Fitting a helical minibinder to a DUF4157 domain-containing protein

A protein surface made of nonpolar side chains and exposed loops poses a double problem. A partner must cover the hydrocarbon closely, and it must also compensate any backbone groups that it cuts off from water. The site considered here, on a DUF4157 domain-containing protein from a Poribacteria bacterium, is of this kind, with leucine, isoleucine, proline and aromatic residues spread over loops, strands and helices.

The target sequence is: MLSIRHWKPLFIQHQPILICLSYLAPIEIHAITLGPIVFSRNKIGAVTKNHESIHFQQYLETLFIGFLLVYLWDWLMGLFKYRDGRKAYFSIRTEQEAYRHQQDLTYLQTGRRRWTWLKE

The starting design, a minibinder of 66 residues, is: SEAARRMAITYLTLELGFLKFMQAIGKTIVAEDPNMSGEELAEAEEAFEFMDEMKDDLQDMIDALN

Predicted starting complex, target first:
């Protein structure tokens, strides 16, 4: 994948898909990155946009399907360890990277190292 | 190894299919959304171009392994 600096995910406001996904999740989902597309219920601010853009880079690192596999594995291990869906969610390594750096709006340009979430 | 090559081809083919599927979904939603601004449509078109580049790169990798 060449020139990933210029690659950005598609941001779409589409409430129906998020409402459906929220029925499947233990929490209400307001924005989610699914491969090359970020779905949101409403217009999202810079912090949330950065959070989801971090996930897009993680998708690129794992060739998309790999991200889903790692995400599911971490969530299941968190469920085993914590027996709580919310705690399991916050234990997911890719989410930990995103939450840690979402406030740094320059993170993706200057500060992010590839595969940083593996160290979580 | 031959097994690693076959697994890589299979995985890349699945990735290409996933990306095609997601792009089709995105185009359908964008085409049906009456509330998108001109700027939002331009950003969507740029993103679809990136997806086209990713699909081409995945196909090139598959071709190189065959």

All structures and all changes in binding described here come from computation, and none from experiment.

The binder meets the target with two helices. On the first, Tyr11 and Glu15 hydrogen-bond to the target backbone in the stretch from Thr62 to Gly66. Binder Phe18 lies against target Gly35, Phe64 and Ile65, while binder Leu19, Met22 and Ile29 continue the interface across target Pro36 and the nearby strands. On the second helix, Ala47, Phe48 and Met51 gather around target Leu10, and binder Phe50, Glu53 and Met54 around target Trp7. Each trial is compared with the working design, the best one found up to that point.

The first trial puts phenylalanine in place of binder Leu12, and predicted binding is essentially unchanged. The leucine only grazes target Leu63, and the ring does no more, so the added nonpolar surface apparently finds little to cover. The starting design remains the working design.

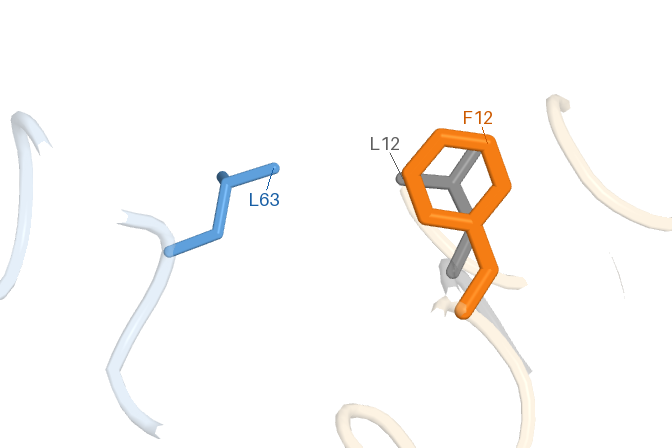
Phenylalanine in place of binder Leu12 beside target Leu63, with the old side chain gray, the new one orange and the target's residues blue. Only one of the repeated predictions is pictured each time, with dashes for its possible hydrogen bonds; some don't hold up in repeat predictions, and the text doesn't count them.

The second trial combines histidine in place of Tyr11, glutamate in place of Leu12 and phenylalanine in place of Glu15. It ranks worse and is set aside. The variant cannot be placed reliably on the target, so its contacts are unknown. Tyr11 had bonded to the backbone of target Thr62 and Gly66, and Glu15 to that of Ile65. Disturbing these bonds is a plausible cost, but no single mutation can be blamed.

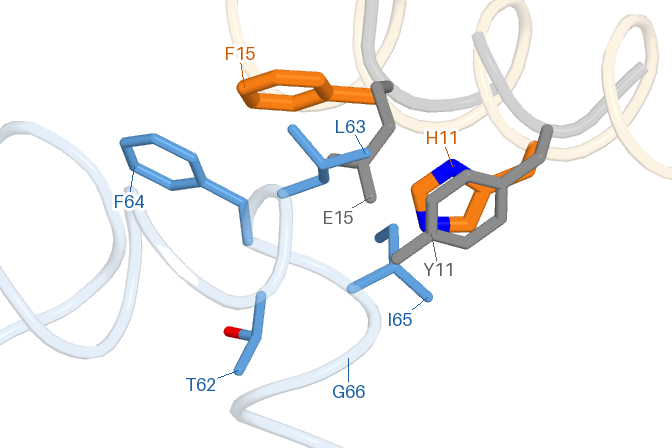
Histidine in place of Tyr11 and phenylalanine in place of Glu15, with target Thr62 through Gly66.

With serine in place of Tyr11, valine in place of Leu19 and alanine in place of Met54, predicted binding is greatly reduced, and no dependable model of the complex emerges. Each mutation shortens a side chain that had touched the target: Tyr11 around target Leu63, Leu19 at target Pro36, and Met54 at target Trp7 and Phe64. Lost packing may be responsible, although the three effects cannot be separated.

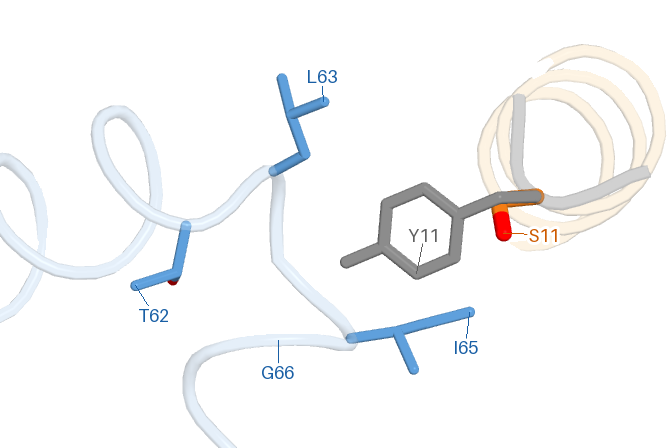
Serine in place of Tyr11, with the variant laid onto the earlier design's pose beside target Thr62, Leu63, Ile65 and Gly66.

Proline in place of Asp57, on the second helix, ranks about level with the working design and is not kept. The aspartate only brushes target Leu2 and Trp7, and the proline makes no lasting contact. Elsewhere, binder Ala44 gains contact with target Leu10 as Met51 loses it. Proline usually strains a helix, but no net penalty appears here.

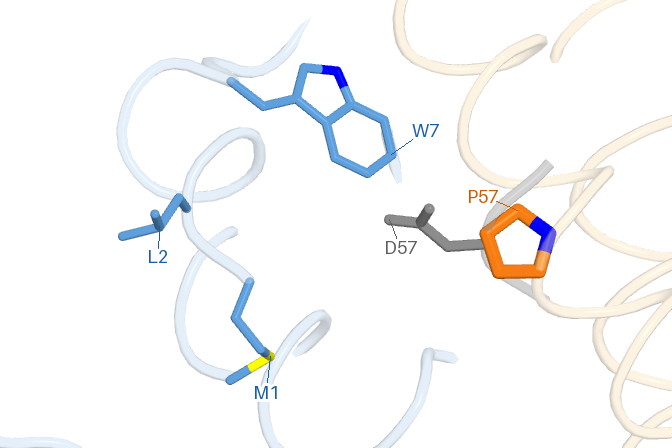
Proline in place of Asp57, with target Met1, Leu2 and Trp7.

Tyrosine in place of Met22 is computed to be strongly unfavorable. The methionine lies against target Leu34, Pro36, Ile37 and Phe39, whereas the tyrosine variant has no trustworthy bound arrangement. A flexible, unbranched thioether can follow an uneven nonpolar surface, and a rigid ring tipped with a hydroxyl probably cannot fit the same space. Met22 stays.

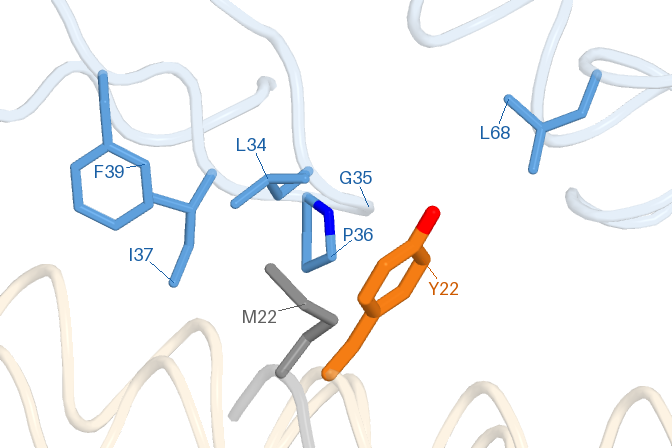
Tyrosine in place of Met22, with target Leu34 through Ile37, Phe39 and Leu68.

The sixth trial has phenylalanine in place of Leu12, valine in place of Leu19 and isoleucine in place of Gly26. It ranks far worse, and its position on the target is uncertain. Phenylalanine at 12 was neutral alone, which directs suspicion to the other mutations or to the combination. Gly26 sits just within reach of target Leu10, Ile12 and Ile37, so a branched side chain there might hold the helix away from the strands.

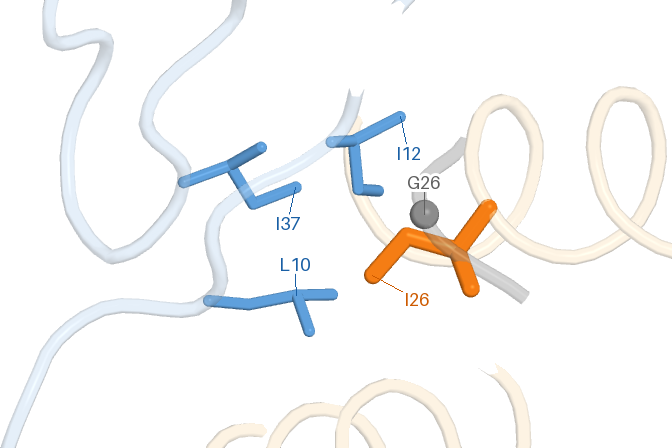
Isoleucine in place of Gly26, with target Leu10, Ile12 and Ile37.

Alanine in place of Leu12, methionine in place of Leu19 and tyrosine in place of Phe48 together leave predicted binding about the same. Ala12 has no persistent contact, Met19 reaches target Phe64 as well as Pro36, and Tyr48 retains only a light touch on target Leu10. Gains and losses may cancel, or each may be small. None of these mutations is carried forward.

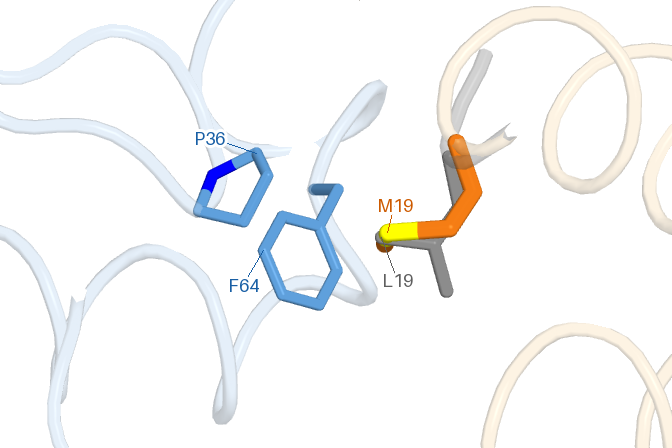
Methionine in place of Leu19, with target Pro36 and Phe64.

Aspartate in place of Phe50 ranks better. The phenylalanine had rested on target His6 and Trp7. The aspartate keeps the Trp7 contact and adds a hydrogen bond to the backbone of target Lys8, while binder Met54 shifts from target Phe64 to Phe56. A short carboxylate suits an exposed loop backbone, although the gain could also come from the neighboring repacking. This variant becomes the working design.

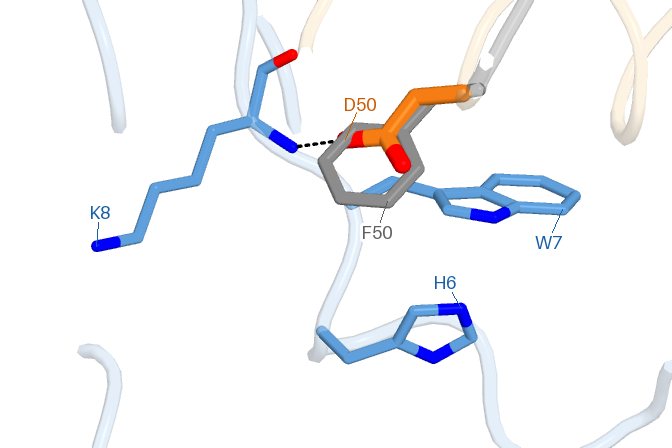
Aspartate in place of Phe50, with target His6, Trp7 and Lys8.

With tryptophan in place of Phe48, predicted binding is reduced. Either ring contacts target Leu10, but with the indole present binder Met51 loses that leucine and Asp50 trades its bond to target Lys8 for one to Trp7. The larger ring seems to unsettle its neighbors without finding a new partner, and Phe48 is retained.

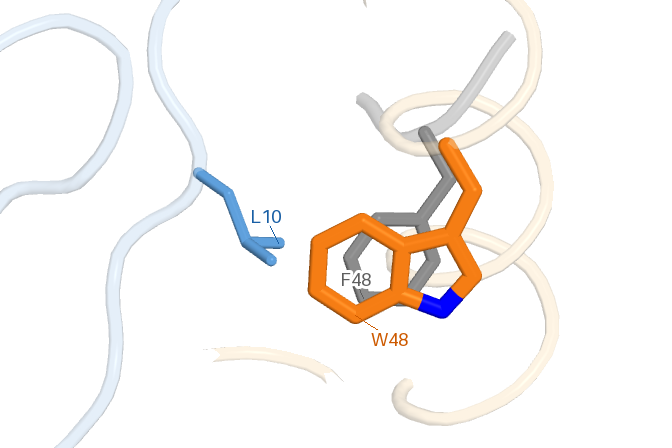
Tryptophan in place of Phe48, with target Leu10.

The tenth trial, tyrosine in place of Leu19, ranks far worse. In the working design the leucine touches target Pro36 and Phe64, while the tyrosine touches only Pro36. The second helix also loses hydrogen bonds to target Trp7 and Lys8 and its contact with Phe56, which suggests that the ring changes how the whole binder sits.

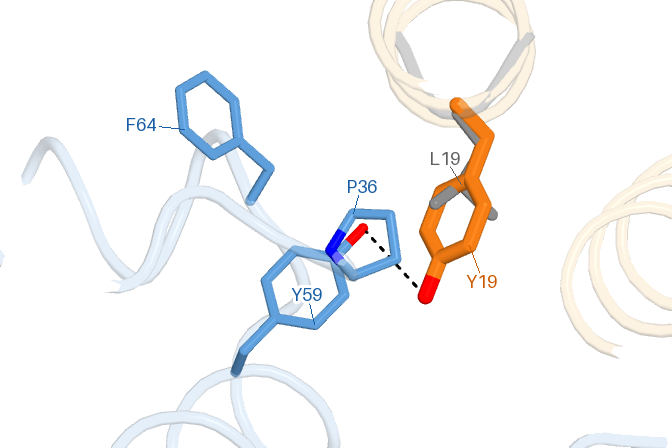
Tyrosine in place of Leu19, with target Pro36, Tyr59 and Phe64.

Serine in place of Glu15 is computed to be strongly favorable. The glutamate had stretched across target Leu63, Phe64 and Ile65 and bonded to the Ile65 backbone. Serine keeps that bond and adds one to the backbone of Leu63, as a hydroxyl can both donate and accept. Binder Tyr11, Leu14 and Phe18 gain packing on target Gly66, Ile65 and Leu34, respectively. The likely explanation is that a small neutral residue lets the helix settle closer and avoids burying a charge. The bond from Asp50 to target Lys8 disappears, so it seems dispensable. Ser15 joins Asp50 in the working design.

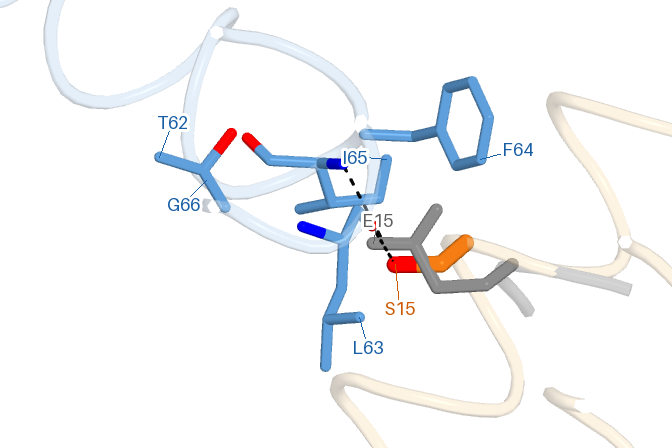
Serine in place of Glu15, with target Thr62 through Gly66.

Leucine in place of Met54 reduces predicted binding and is dropped. The methionine contacts target Trp7 and Phe56. The leucine keeps Trp7 but exchanges Phe56 for target Leu2 and Phe64, and binder Glu53 loses its hydrogen bond to Trp7. Since both side chains are nonpolar and similar in size, the difference probably lies in reach and branching.

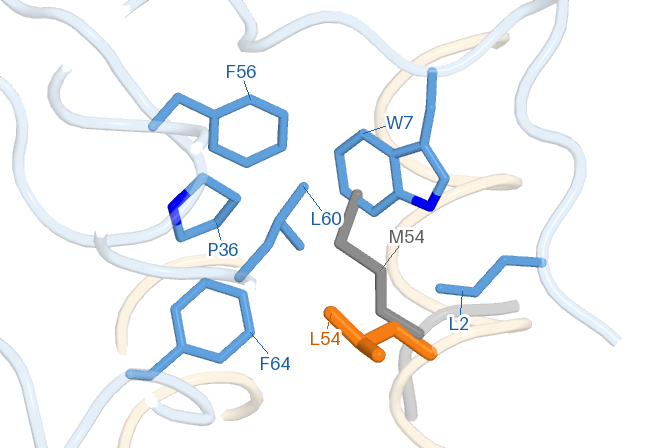
Leucine in place of Met54, with target Leu2, Trp7, Pro36, Phe56, Leu60 and Phe64.

Tyrosine in place of Leu19, now alongside Ser15, ranks far worse than the working design. This time the ring preserves contact with target Pro36 and Phe64, so losing Phe64 cannot be the general explanation. In both tyrosine trials, binder Glu53 loses its bond to target Trp7 and binder Met54 leaves target Phe56. Excess bulk at 19 thus appears to be paid for on the other helix.

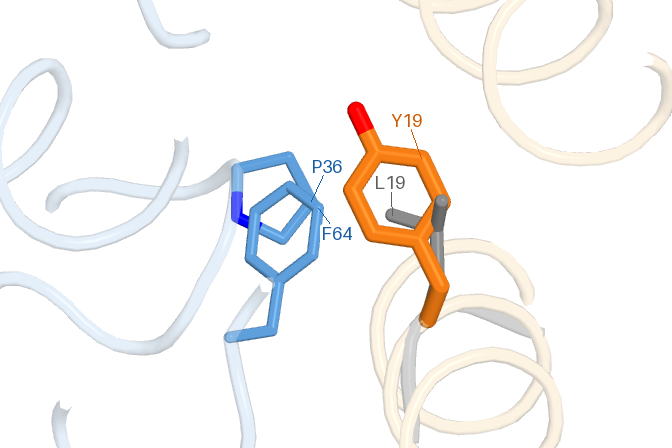
Tyrosine in place of Leu19, with target Pro36 and Phe64.

With phenylalanine in place of Asp57, predicted binding is unchanged. The ring lies against target Leu2 and Trp7, where the aspartate had scarcely reached Trp7, and binder Asp50 regains its bond to target Lys8. The contacts do not explain why these additions bring no benefit. Asp57 is retained.

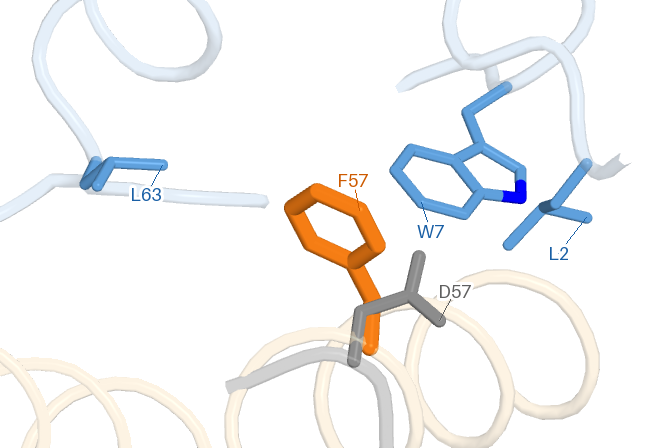
Phenylalanine in place of Asp57, with target Leu2, Trp7 and Leu63.

The fifteenth trial brings glycine in place of Ala8, valine in place of Leu19 and valine in place of Ile29, and predicted binding is improved. Position 8 has no regular target contact before or after. Val19 keeps target Phe64 and releases Pro36, while Val29 keeps target His14 and releases Phe39. On the second helix, Met54 now reaches target Pro36 and Leu58 reaches target Phe64. Trimming the first helix may let the second move in, but the credit belongs to the set. Valine at 19 also appeared in two much poorer variants, so its context evidently matters. All three mutations enter the working design.

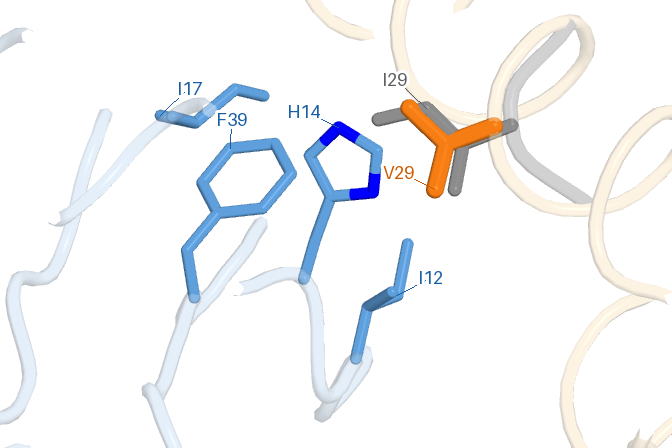
Valine in place of Ile29, with target Ile12, His14, Ile17 and Phe39.

Methionine in place of Asp50 is computed to be neutral and is not adopted. The aspartate now contacts only target Trp7, whereas methionine also reaches Lys8 and Phe56. Binder Glu53 loses its packing against Trp7, which may offset the gain. A negative charge at 50 does not appear necessary in this background.

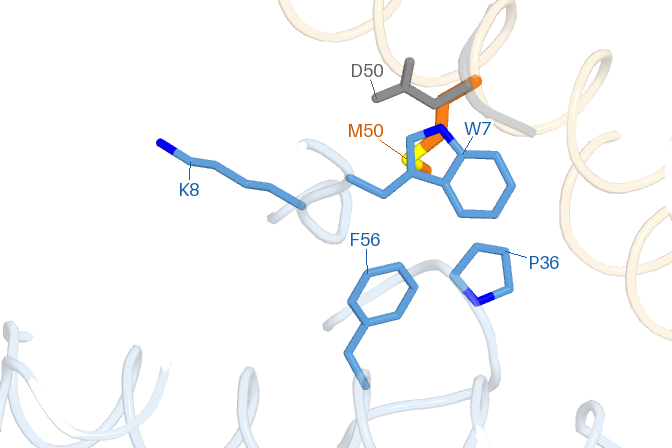
Methionine in place of Asp50, with target Trp7, Lys8, Pro36 and Phe56.

A variant with isoleucine in place of Met22, glycine in place of Asp57 and leucine in place of Ile62 ranks about the same, leaving the working design as it is. Ile22 holds target Leu34, Pro36 and Ile37, and binder Ile25 takes over target Phe39. Gly57 gives up the aspartate's current contact with target Leu2 and its salt bridge to Arg5, while binder position 62 stays out of the interface. Unless opposing effects cancel, position 22 accepts another aliphatic residue and the salt bridge contributes little.

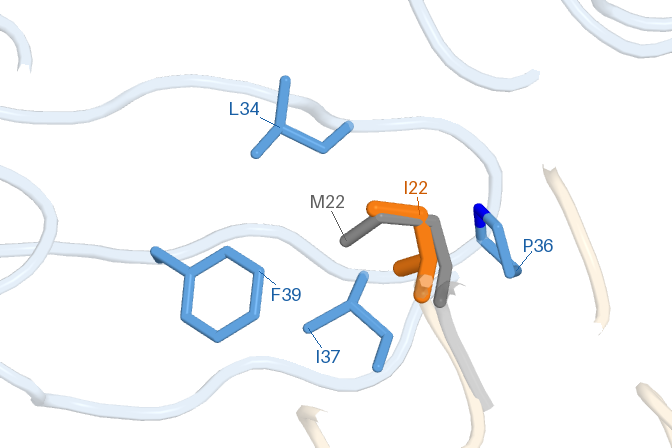
Isoleucine in place of Met22, with target Leu34, Pro36, Ile37 and Phe39.

Tyrosine in place of Asp50 makes no appreciable difference to predicted binding and is not kept. The ring covers target His6 as well as Trp7, and binder Glu53 gains a hydrogen bond to His6, while Asp57 loses its salt bridge to target Arg5. Because an aromatic residue matches aspartate here, the earlier gain from replacing Phe50 is unlikely to reflect a simple intolerance of rings.

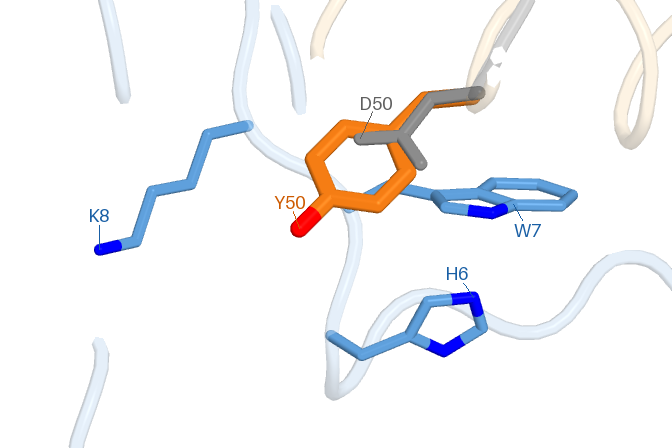
Tyrosine in place of Asp50, with target His6, Trp7 and Lys8.

The best design overall is that of the fifteenth trial, carrying Gly8, Ser15, Val19, Val29 and Asp50. It ranks far better than the start, and its interface is modelled with confidence.

Its sequence is: SEAARRMGITYLTLSLGFVKFMQAIGKTVVAEDPNMSGEELAEAEEAFEDMDEMKDDLQDMIDALN

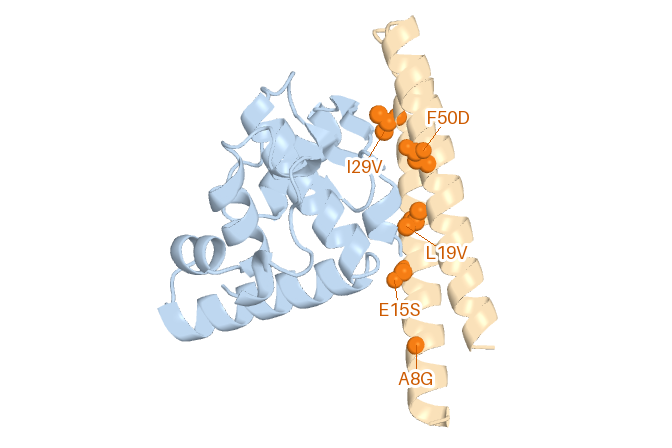
The whole final complex, with the target pale blue, the binder pale orange and the side chains that differ from the start as orange spheres.

The predictions favor a binder that pairs close nonpolar packing with hydrogen bonds to the target backbone between Thr62 and Gly66. On the first helix, this means tyrosine at 11 and, most clearly, a small hydroxyl-bearing serine at 15. Beside them, Phe18 and aliphatic residues of moderate size at 19 and 22 cover target Phe64 and the surface from Leu34 to Phe39. On the second helix, the favored arrangement has Phe48 and Met51 on target Leu10, Glu53 bonded to target Trp7, and a flexible Met54 spanning target Trp7, Pro36 and Phe56.

Binder positions 12 and 57 tolerate varied side chains, and at 50 methionine or tyrosine serves about as well as aspartate, so extra contacts at these edges offer little predicted gain. The changes to avoid are tyrosine at 19 or 22, tryptophan at 48, leucine at 54 and a return to glutamate at 15. On the weaker evidence of combined mutations, the predictions also favor leaving Tyr11 and Gly26 alone.